Designing a minibinder against a DUF2577 protein

A phenylalanine on a loop is the most distinctive residue of this site, lying beside strands that carry valines, an isoleucine and a methionine, with charged and polar side chains nearby. The target is a DUF2577 domain-containing protein from the Bacillus cereus group, and the binder is a helical minibinder of 72 residues. All structures and binding effects described here are computed, and none has been measured.

The target sequence is: MEQSIQVFLGVPKTSIQSVFTAQQQQRVILKQIIFRNSLEVEAKVTVSINTVDVMTVNVKGGSSEIKDTFIVLKPGDTLFLQQEKENAINVTIGGIGEKVLVNEPY

The starting binder is: QRRYSAFEVLAGNPELAIAFGELDDDDKRRIIDILDALDGELTPAEALEFEAELSEEVQEMLRRERFRRAQQ

Computed backbone of the complex, before any changes:
């Protein structure tokens, strides 16, 4: 059964920040990421799974970017956000959660 | 004729994207490095060929990961 999830809503920090962790027996698929830059200058957001930078988005000043995505977090994966400039970009991430059956523990 | 980024090839194939998501971090980084190294846009024919090659690589990586785990 799929369940709609608001994965993140807020303003990422300029230091790398953990913002969501997929639960055990849960797969999460990021379906849409909205970036809104409230400054008049371009700013960058980096999206990472664990230690892997999977997306970098440059958002023009005063502009919004809407990314339709299919980014998968396996159970236990942690999503990180980091933006270049303080208080510049608001990020909204929506997705779906699915239960996954995990084989018996080790 | 429409052109595709290498990242669009990954994201546009749900089975491939799920397989990529199952990889360990080191293997994910290797795939990301491959995608980053492609500095041009792909024609539809090139995207189809790349999709097949990428899928084979990701599945081979998964097989090696699973084999490694089974030997513990």
């Amino acid at each position: 059964m799929e369940q709609s999830i608001q994965v993140f809503l807020g303003v990422p920090k300029t230091s790398i920040q953990s913002v969501f962790t997929a639960q055990q027996q849960q797969r999460v698929i990021l379906k849409q990421i909205i970036f809104r830059n409230s400054l008049e200058v371009e700013a960058k957001v980096t999206v990472s799974i664990n230690t892997v930078d999977v997306m970098t988005v440059n958002v023009k000043g005063g502009s919004s970017e809407i990314k339709d995505t299919f980014i998968v977090l396996k159970p236990g994966d942690t999503l990180f956000l980091q933006q270049e400039k303080e208080n510049a970009i608001n990020v909204t991430i929506g997705g779906i959660g699915e239960k996954v059956l995990v084989n018996e523990p080790y | 004729q429409r052109r595709y980024s290498a990242f669009e090839v990954l994201a546009g194939n749900p089975e491939l994207a799920i397989a990529f998501g199952e990889l360990d971090d080191d293997d994910k980084r290797r795939i990301i490095d491959i995608l980053d190294a492609l500095d041009g846009e792909l024609t539809p024919a090139e995207a189809l060929e790349f999709e097949a090659e990428l899928s084979e690589e990701v599945q081979e990586m998964l097989r090696r990961e699973r084999f490694r785990r089974a030997q513990q």

At the start, binder Pro14, Ala17 and Ile18 in helix 2 gather around target Phe70, and the backbone of loop residue Leu23 hydrogen-bonds to target Lys74. In helix 3, Asp25 and Arg29 hydrogen-bond to target Asn50 and Thr51, Lys28 forms a salt bridge with target Asp77, and Ile32 rests on target Val52 and Val54. Every mutation is made in the binder, and each design is compared with the template, meaning the best design so far.

What happens with A11F in helix 1 and E41D in a loop? The pair is predicted to be beneficial. Ala11 only grazed target Phe70, whereas Phe11 makes a backbone-to-backbone hydrogen bond with it and lies against target Ile71. Binder Phe20 also gains contact with target Val54. Position 41 has no lasting target contact in either form, so added nonpolar contact around position 11 is the likelier cause, though it is not isolated. Both mutations enter the template.

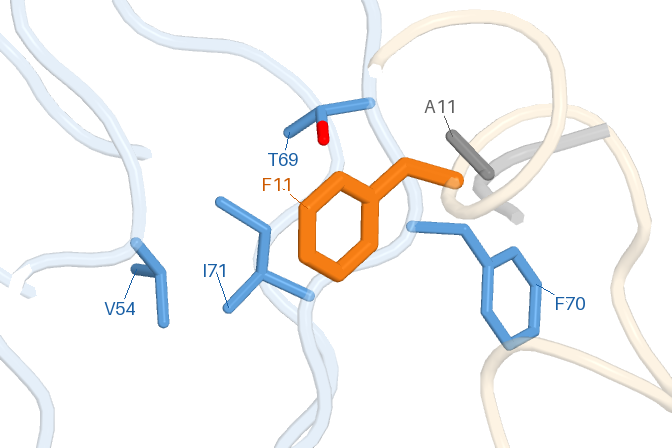
A11F beside target Val54, Thr69, Phe70 and Ile71, with the old side chain in gray, the new one in orange and the target in blue. These views use one predicted model apiece and draw its polar contacts as dashes; some don't hold up in repeat predictions, and the text doesn't count them.

How do I18V in helix 2 and L23K in the following loop fare? This design ranks far worse. It has no reliable pose, so its contacts cannot be read. Valine is a carbon shorter than the isoleucine that met target Phe70, and lysine adds a positive charge where the binder's backbone met target Lys74. Either could be responsible, and neither is kept.

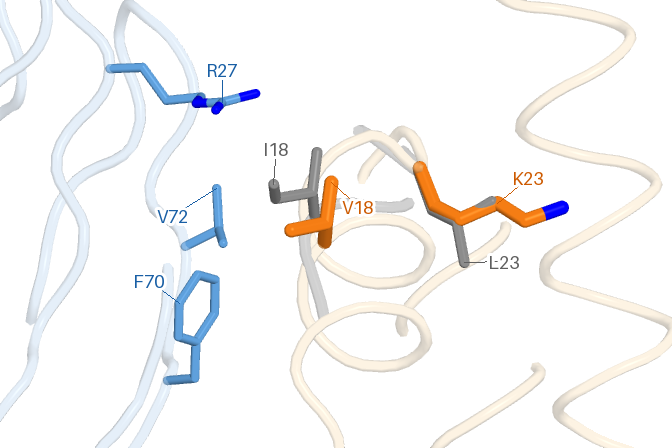
I18V and L23K, shown with target Arg27, Phe70 and Val72.

What follows from G21Q in helix 2 and D25L in helix 3? They are predicted to be very harmful, and the binder finds no dependable placement. Gly21 sat at the edge of contact with target Val72, Lys74 and Asp77, where a glutamine may lack room. Leucine, meanwhile, has no polar group to continue Asp25's hydrogen bond with target Asn50. The template stays.

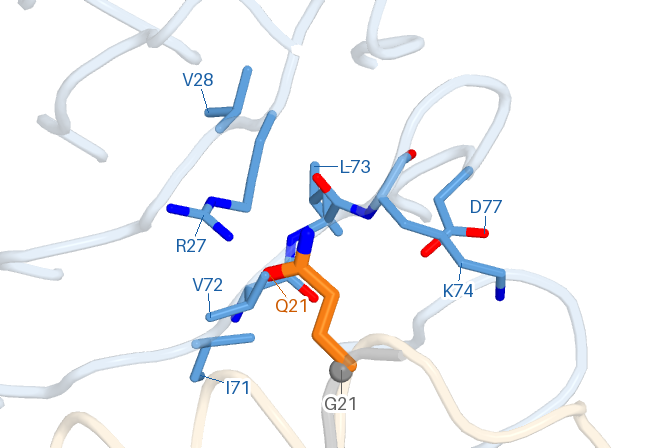
G21Q laid onto the template's pose, near target Val72, Lys74 and Asp77.

What about F20M in helix 2 with R66V in helix 4? The pair is predicted to be strongly deleterious and is dropped. In the template, Phe20 touches target Val54 and Arg66 lies against target Tyr106. The mutations trade a rigid ring for a flexible chain and a long charged side chain for a short branched one, but without a trustworthy pose the cause stays open.

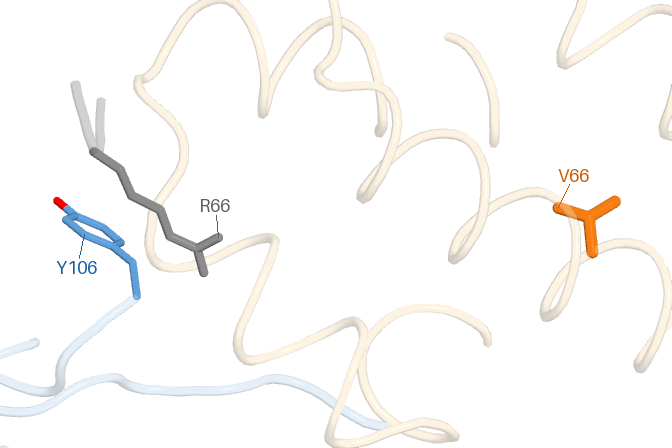
R66V laid onto the template's pose, with target Tyr106.

How does the binder respond to I32R in helix 3 and R66L? It ranks far worse, and the template is unchanged. Ile32 rested on target Val54, while Arg32 lies against Val52 and hydrogen-bonds to the backbone of Asp53. Leu66 does not keep the contact with target Tyr106, and binder Phe11 loses its hydrogen bond to target Phe70. A charged group may be a poor partner for these valines even with a new hydrogen bond, although R66L could share the blame.

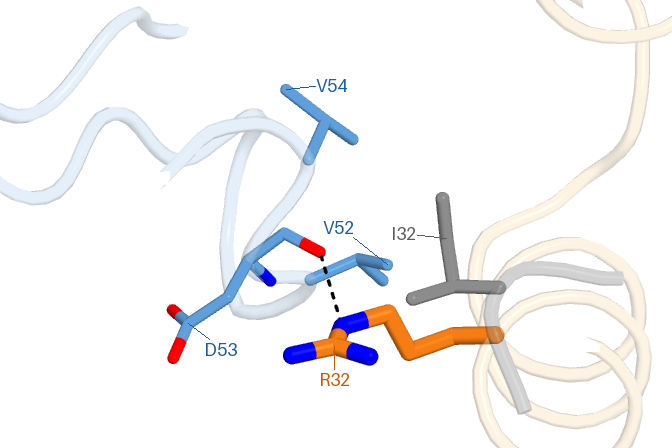
I32R beside target Val52, Asp53 and Val54.

What do D25F and R66Y do together? They are predicted to be very harmful, leaving no well-defined complex, and are discarded. Tyrosine replaces the arginine that met target Tyr106. Phenylalanine brings a bulky nonpolar ring to where Asp25 touched target Val52 and hydrogen-bonded to Asn50. As with leucine, the loss of that polar partner is a plausible cost.

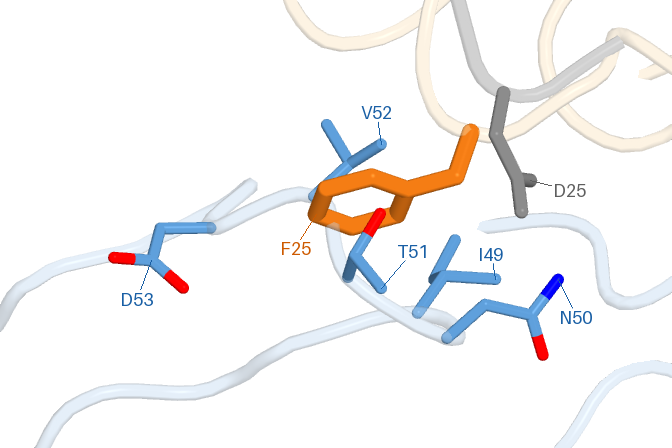
D25F laid onto the template's pose, near target Asn50, Thr51 and Val52.

What is the effect of L23I with R66A? It is predicted to be neutral, so the template stands. Ile23 only brushes target Lys74, without the earlier backbone hydrogen bond, and Ala66 no longer reaches target Tyr106. Binder Phe11's hydrogen bond and Lys28's salt bridge also disappear. These contacts seem dispensable here, which suggests that losing the Tyr106 contact does not alone explain the earlier results.

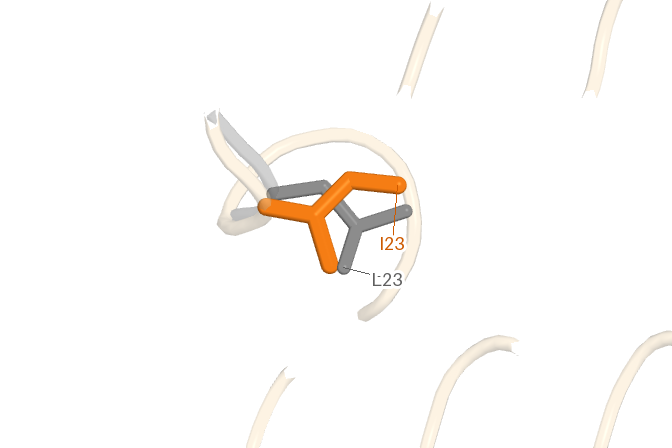
L23I, with no target residue close enough to be drawn.

Where do I18R and R66E lead? The design ranks far worse and is set aside. Arg18 still touches target Phe70 and gains a salt bridge with target Glu98, but it also comes close to the like charge of target Arg27. Glu66 has no stable target contact, and the whole binder shifts. Repulsion from Arg27 may outweigh the new salt bridge, though the charge reversal at position 66 could also matter.

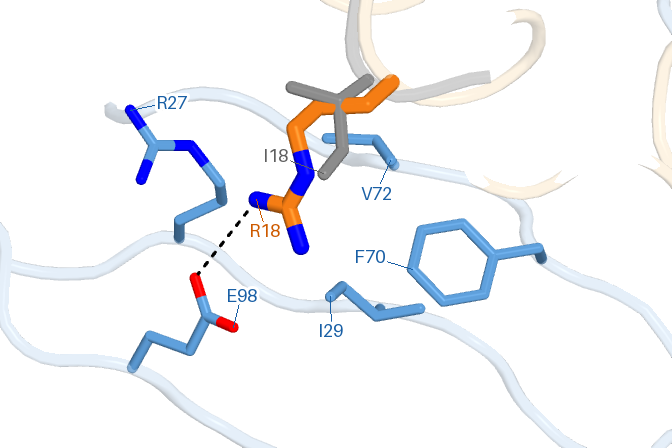
I18R among target Arg27, Phe70 and Glu98.

How do A17V in helix 2 and D25M turn out? They are predicted to be strongly deleterious, with no convincing pose, and are not kept. Ala17 sat against target Phe70, so a branched valine may crowd the ring, and valine also suits a helix less well. Methionine is another nonpolar replacement that cannot reproduce Asp25's hydrogen bond to target Asn50.

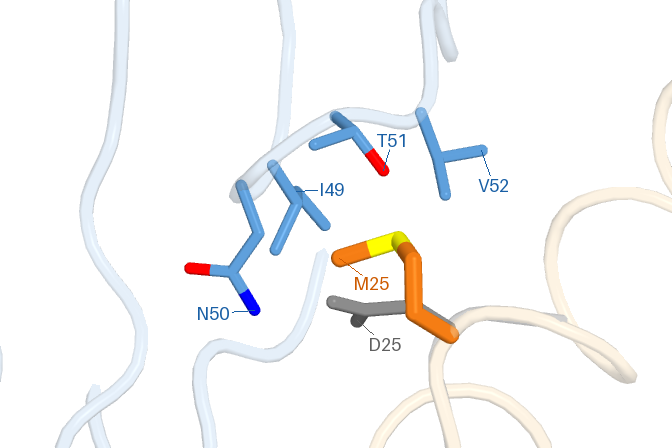
D25M laid onto the template's pose, near target Asn50, Thr51 and Val52.

What comes of E22D in helix 2 and K28I in helix 3? The result ranks far worse and is dropped, its placement being uncertain. Glu22 made only glancing contact with target Arg27 and Lys74, and aspartate keeps its charge on a shorter arm. Lys28 laid its carbon chain on target Val52 and paired with Asp77, despite the nearby positive charge of Lys74. Isoleucine offers only the nonpolar half of that chemistry, which may be part of the problem.

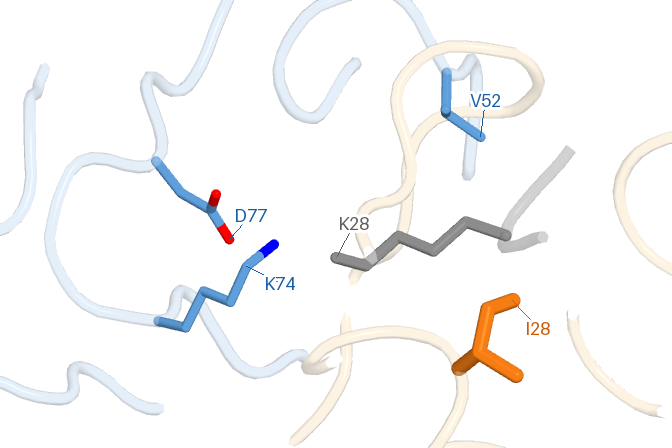
K28I laid onto the template's pose, with target Val52, Lys74 and Asp77.

What happens with F20Y and, in helix 4, A70M? The pair is predicted to be harmful, and the template stays. Tyr20 merely skims target Val52, whereas Phe20 lay against Val54. Binder Ile32 also loses Val54, and Asp25 no longer nestles against target Asn50. Binder position 70 makes no lasting target contact either way, so the likelier explanation is that the added hydroxyl unsettles the packing around the valines.

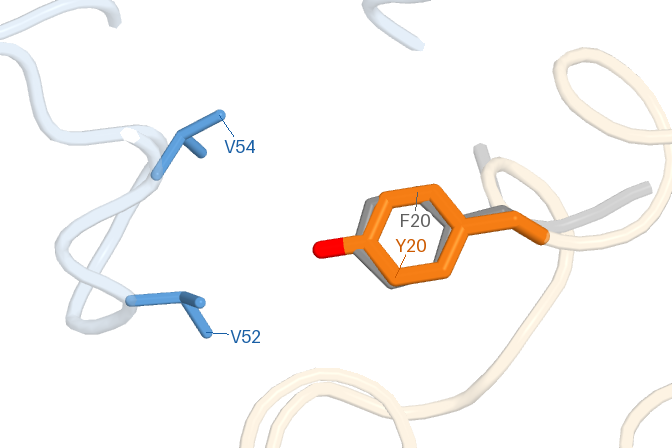
F20Y beside target Val52 and Val54.

How do K28L and R29V, neighbors in helix 3, fare? They rank far worse, give no reliable pose and are discarded. Leucine cannot form Lys28's salt bridge with target Asp77, and valine cannot replace Arg29's hydrogen bond with target Thr51. This face of the helix probably needs some polar character, although the two effects cannot be separated.

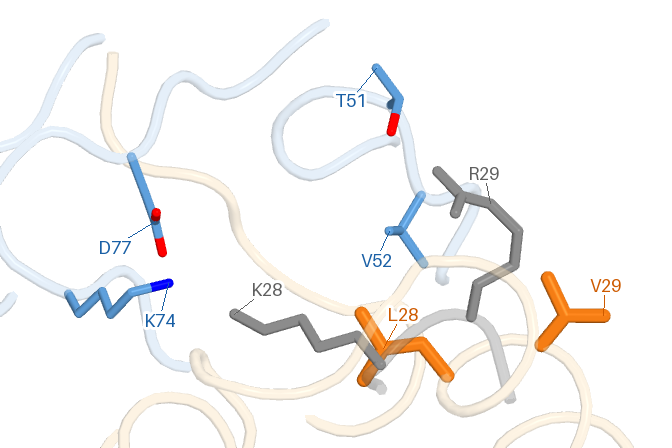
K28L and R29V laid onto the template's pose, with target Thr51, Val52, Lys74 and Asp77.

What about P14V in helix 2 with E65L in helix 4? They are predicted to be very harmful and are not kept. Val14 touches target Phe70 just as Pro14 did. Leu65 gives up a marginal contact with target Tyr106, and binder Arg66 loses that tyrosine too. These small changes do not explain so large a drop. Proline may help shape the start of helix 2.

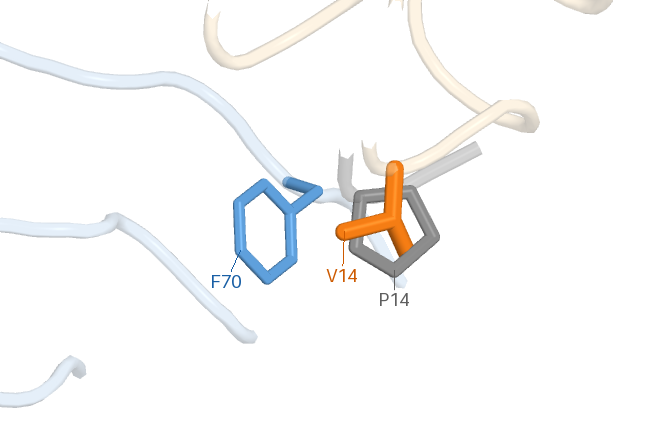
P14V beside target Phe70.

What results from combining F20M with R66Y? The design ranks far worse, so the template holds. The residues that met target Val54 and Tyr106 are both replaced, and no credible pose emerges. Each mutation has already appeared in another poorly ranked pair, but neither has been tried alone, so the cause remains unassigned.

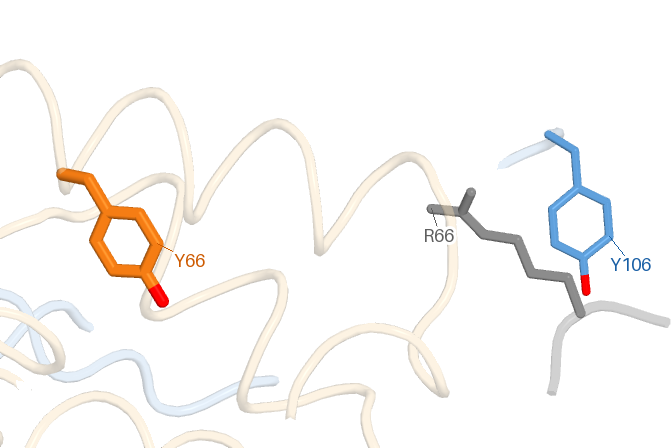
R66Y laid onto the template's pose, with target Tyr106.

How does the binder respond to F11T and, in helix 4, R69N? The pair is predicted to be helpful. Thr11 lies directly against target Phe70, in place of Phe11's backbone hydrogen bond and contact with Ile71. Asn69 loses a faint contact with target Tyr106, while binder Arg66 leaves that tyrosine and Phe20 leaves target Val54. A compact side chain may fit better beside Phe70, but the contacts do not clearly explain the gain, and R69N may contribute. Both mutations enter the template.

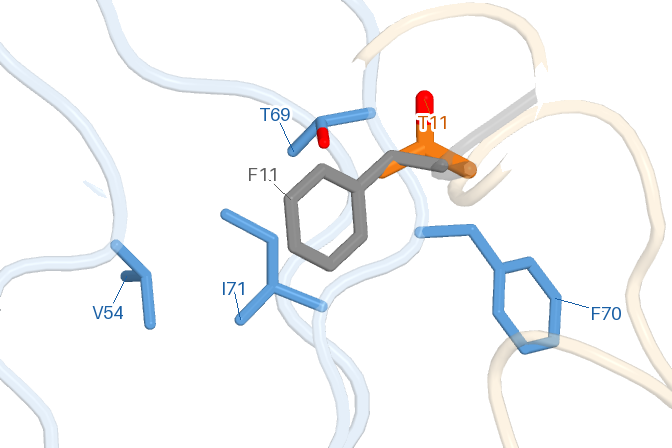
F11T beside target Val54, Thr69, Phe70 and Ile71.

What do Y4F in the opening loop and F7W in helix 1 do? The design ranks worse than the new template and is dropped. Position 4 has no lasting target contact in either form. Phe7 lay on target Met55 and Ile71, whereas Trp7 keeps Ile71 but swaps Met55 for Val54. Binder Asp25 gains a hydrogen bond to target Thr51 and contact with Val52 while losing its close fit against Asn50, and Lys28 loses its salt bridge. The larger ring may be nudging the binder out of its preferred position.

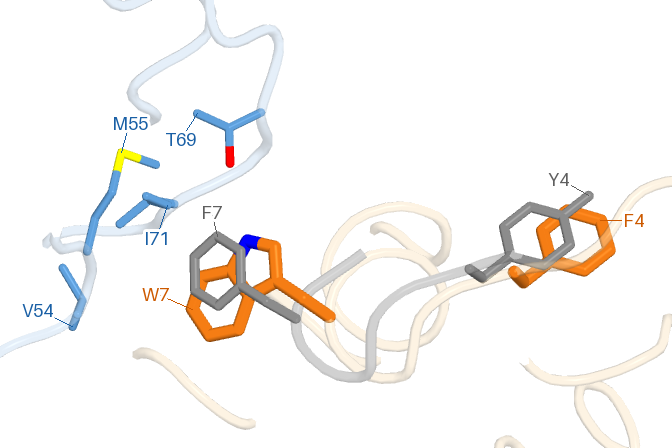
F7W and Y4F, shown with target Val54, Met55, Thr69 and Ile71.

The best design overall carries A11T, E41D and R69N relative to the start. It ranks far better than the starting binder, and its interface is predicted with confidence.

Its sequence is: QRRYSAFEVLTGNPELAIAFGELDDDDKRRIIDILDALDGDLTPAEALEFEAELSEEVQEMLRRERFRNAQQ

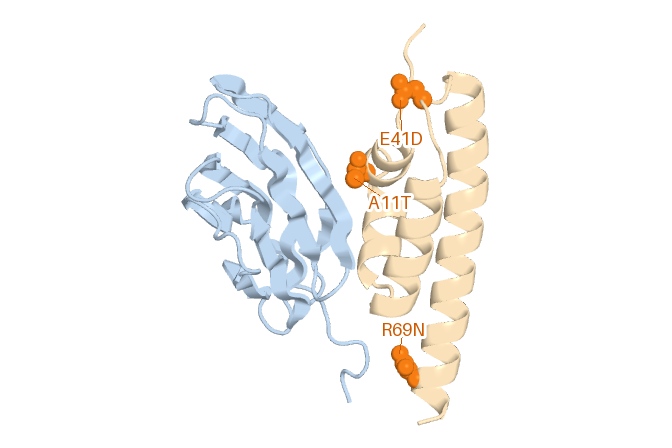
The whole final complex, with the target in pale blue, the binder in pale orange and the side chains that differ from the start as orange spheres.

The predictions favor a binder that surrounds target Phe70 with compact, uncharged side chains, here Thr11, Pro14, Ala17 and Ile18. They favor nonpolar cover for the neighboring strands, with binder Phe7 on target Met55 and Ile71, and Ile32 on target Val54. Helix 3 does best with its polar residues intact: Asp25 for target Asn50, Arg29 for Thr51 and Lys28 for Asp77, with the long chains of the latter two also covering Val52. The backbone of binder Leu23 adds a hydrogen bond to target Lys74, while contact with target Tyr106 appears optional.

Because mutations came in pairs, the cautions are inferences. The predictions argue against positive charge at binder positions 18 and 32, nonpolar replacements at 25, 28 and 29, extra bulk at 7, 17 and 21, trimming Ile18, and replacing Pro14 or Phe20. They favor a close fit around Phe70 and the valines over simply adding hydrogen bonds or salt bridges.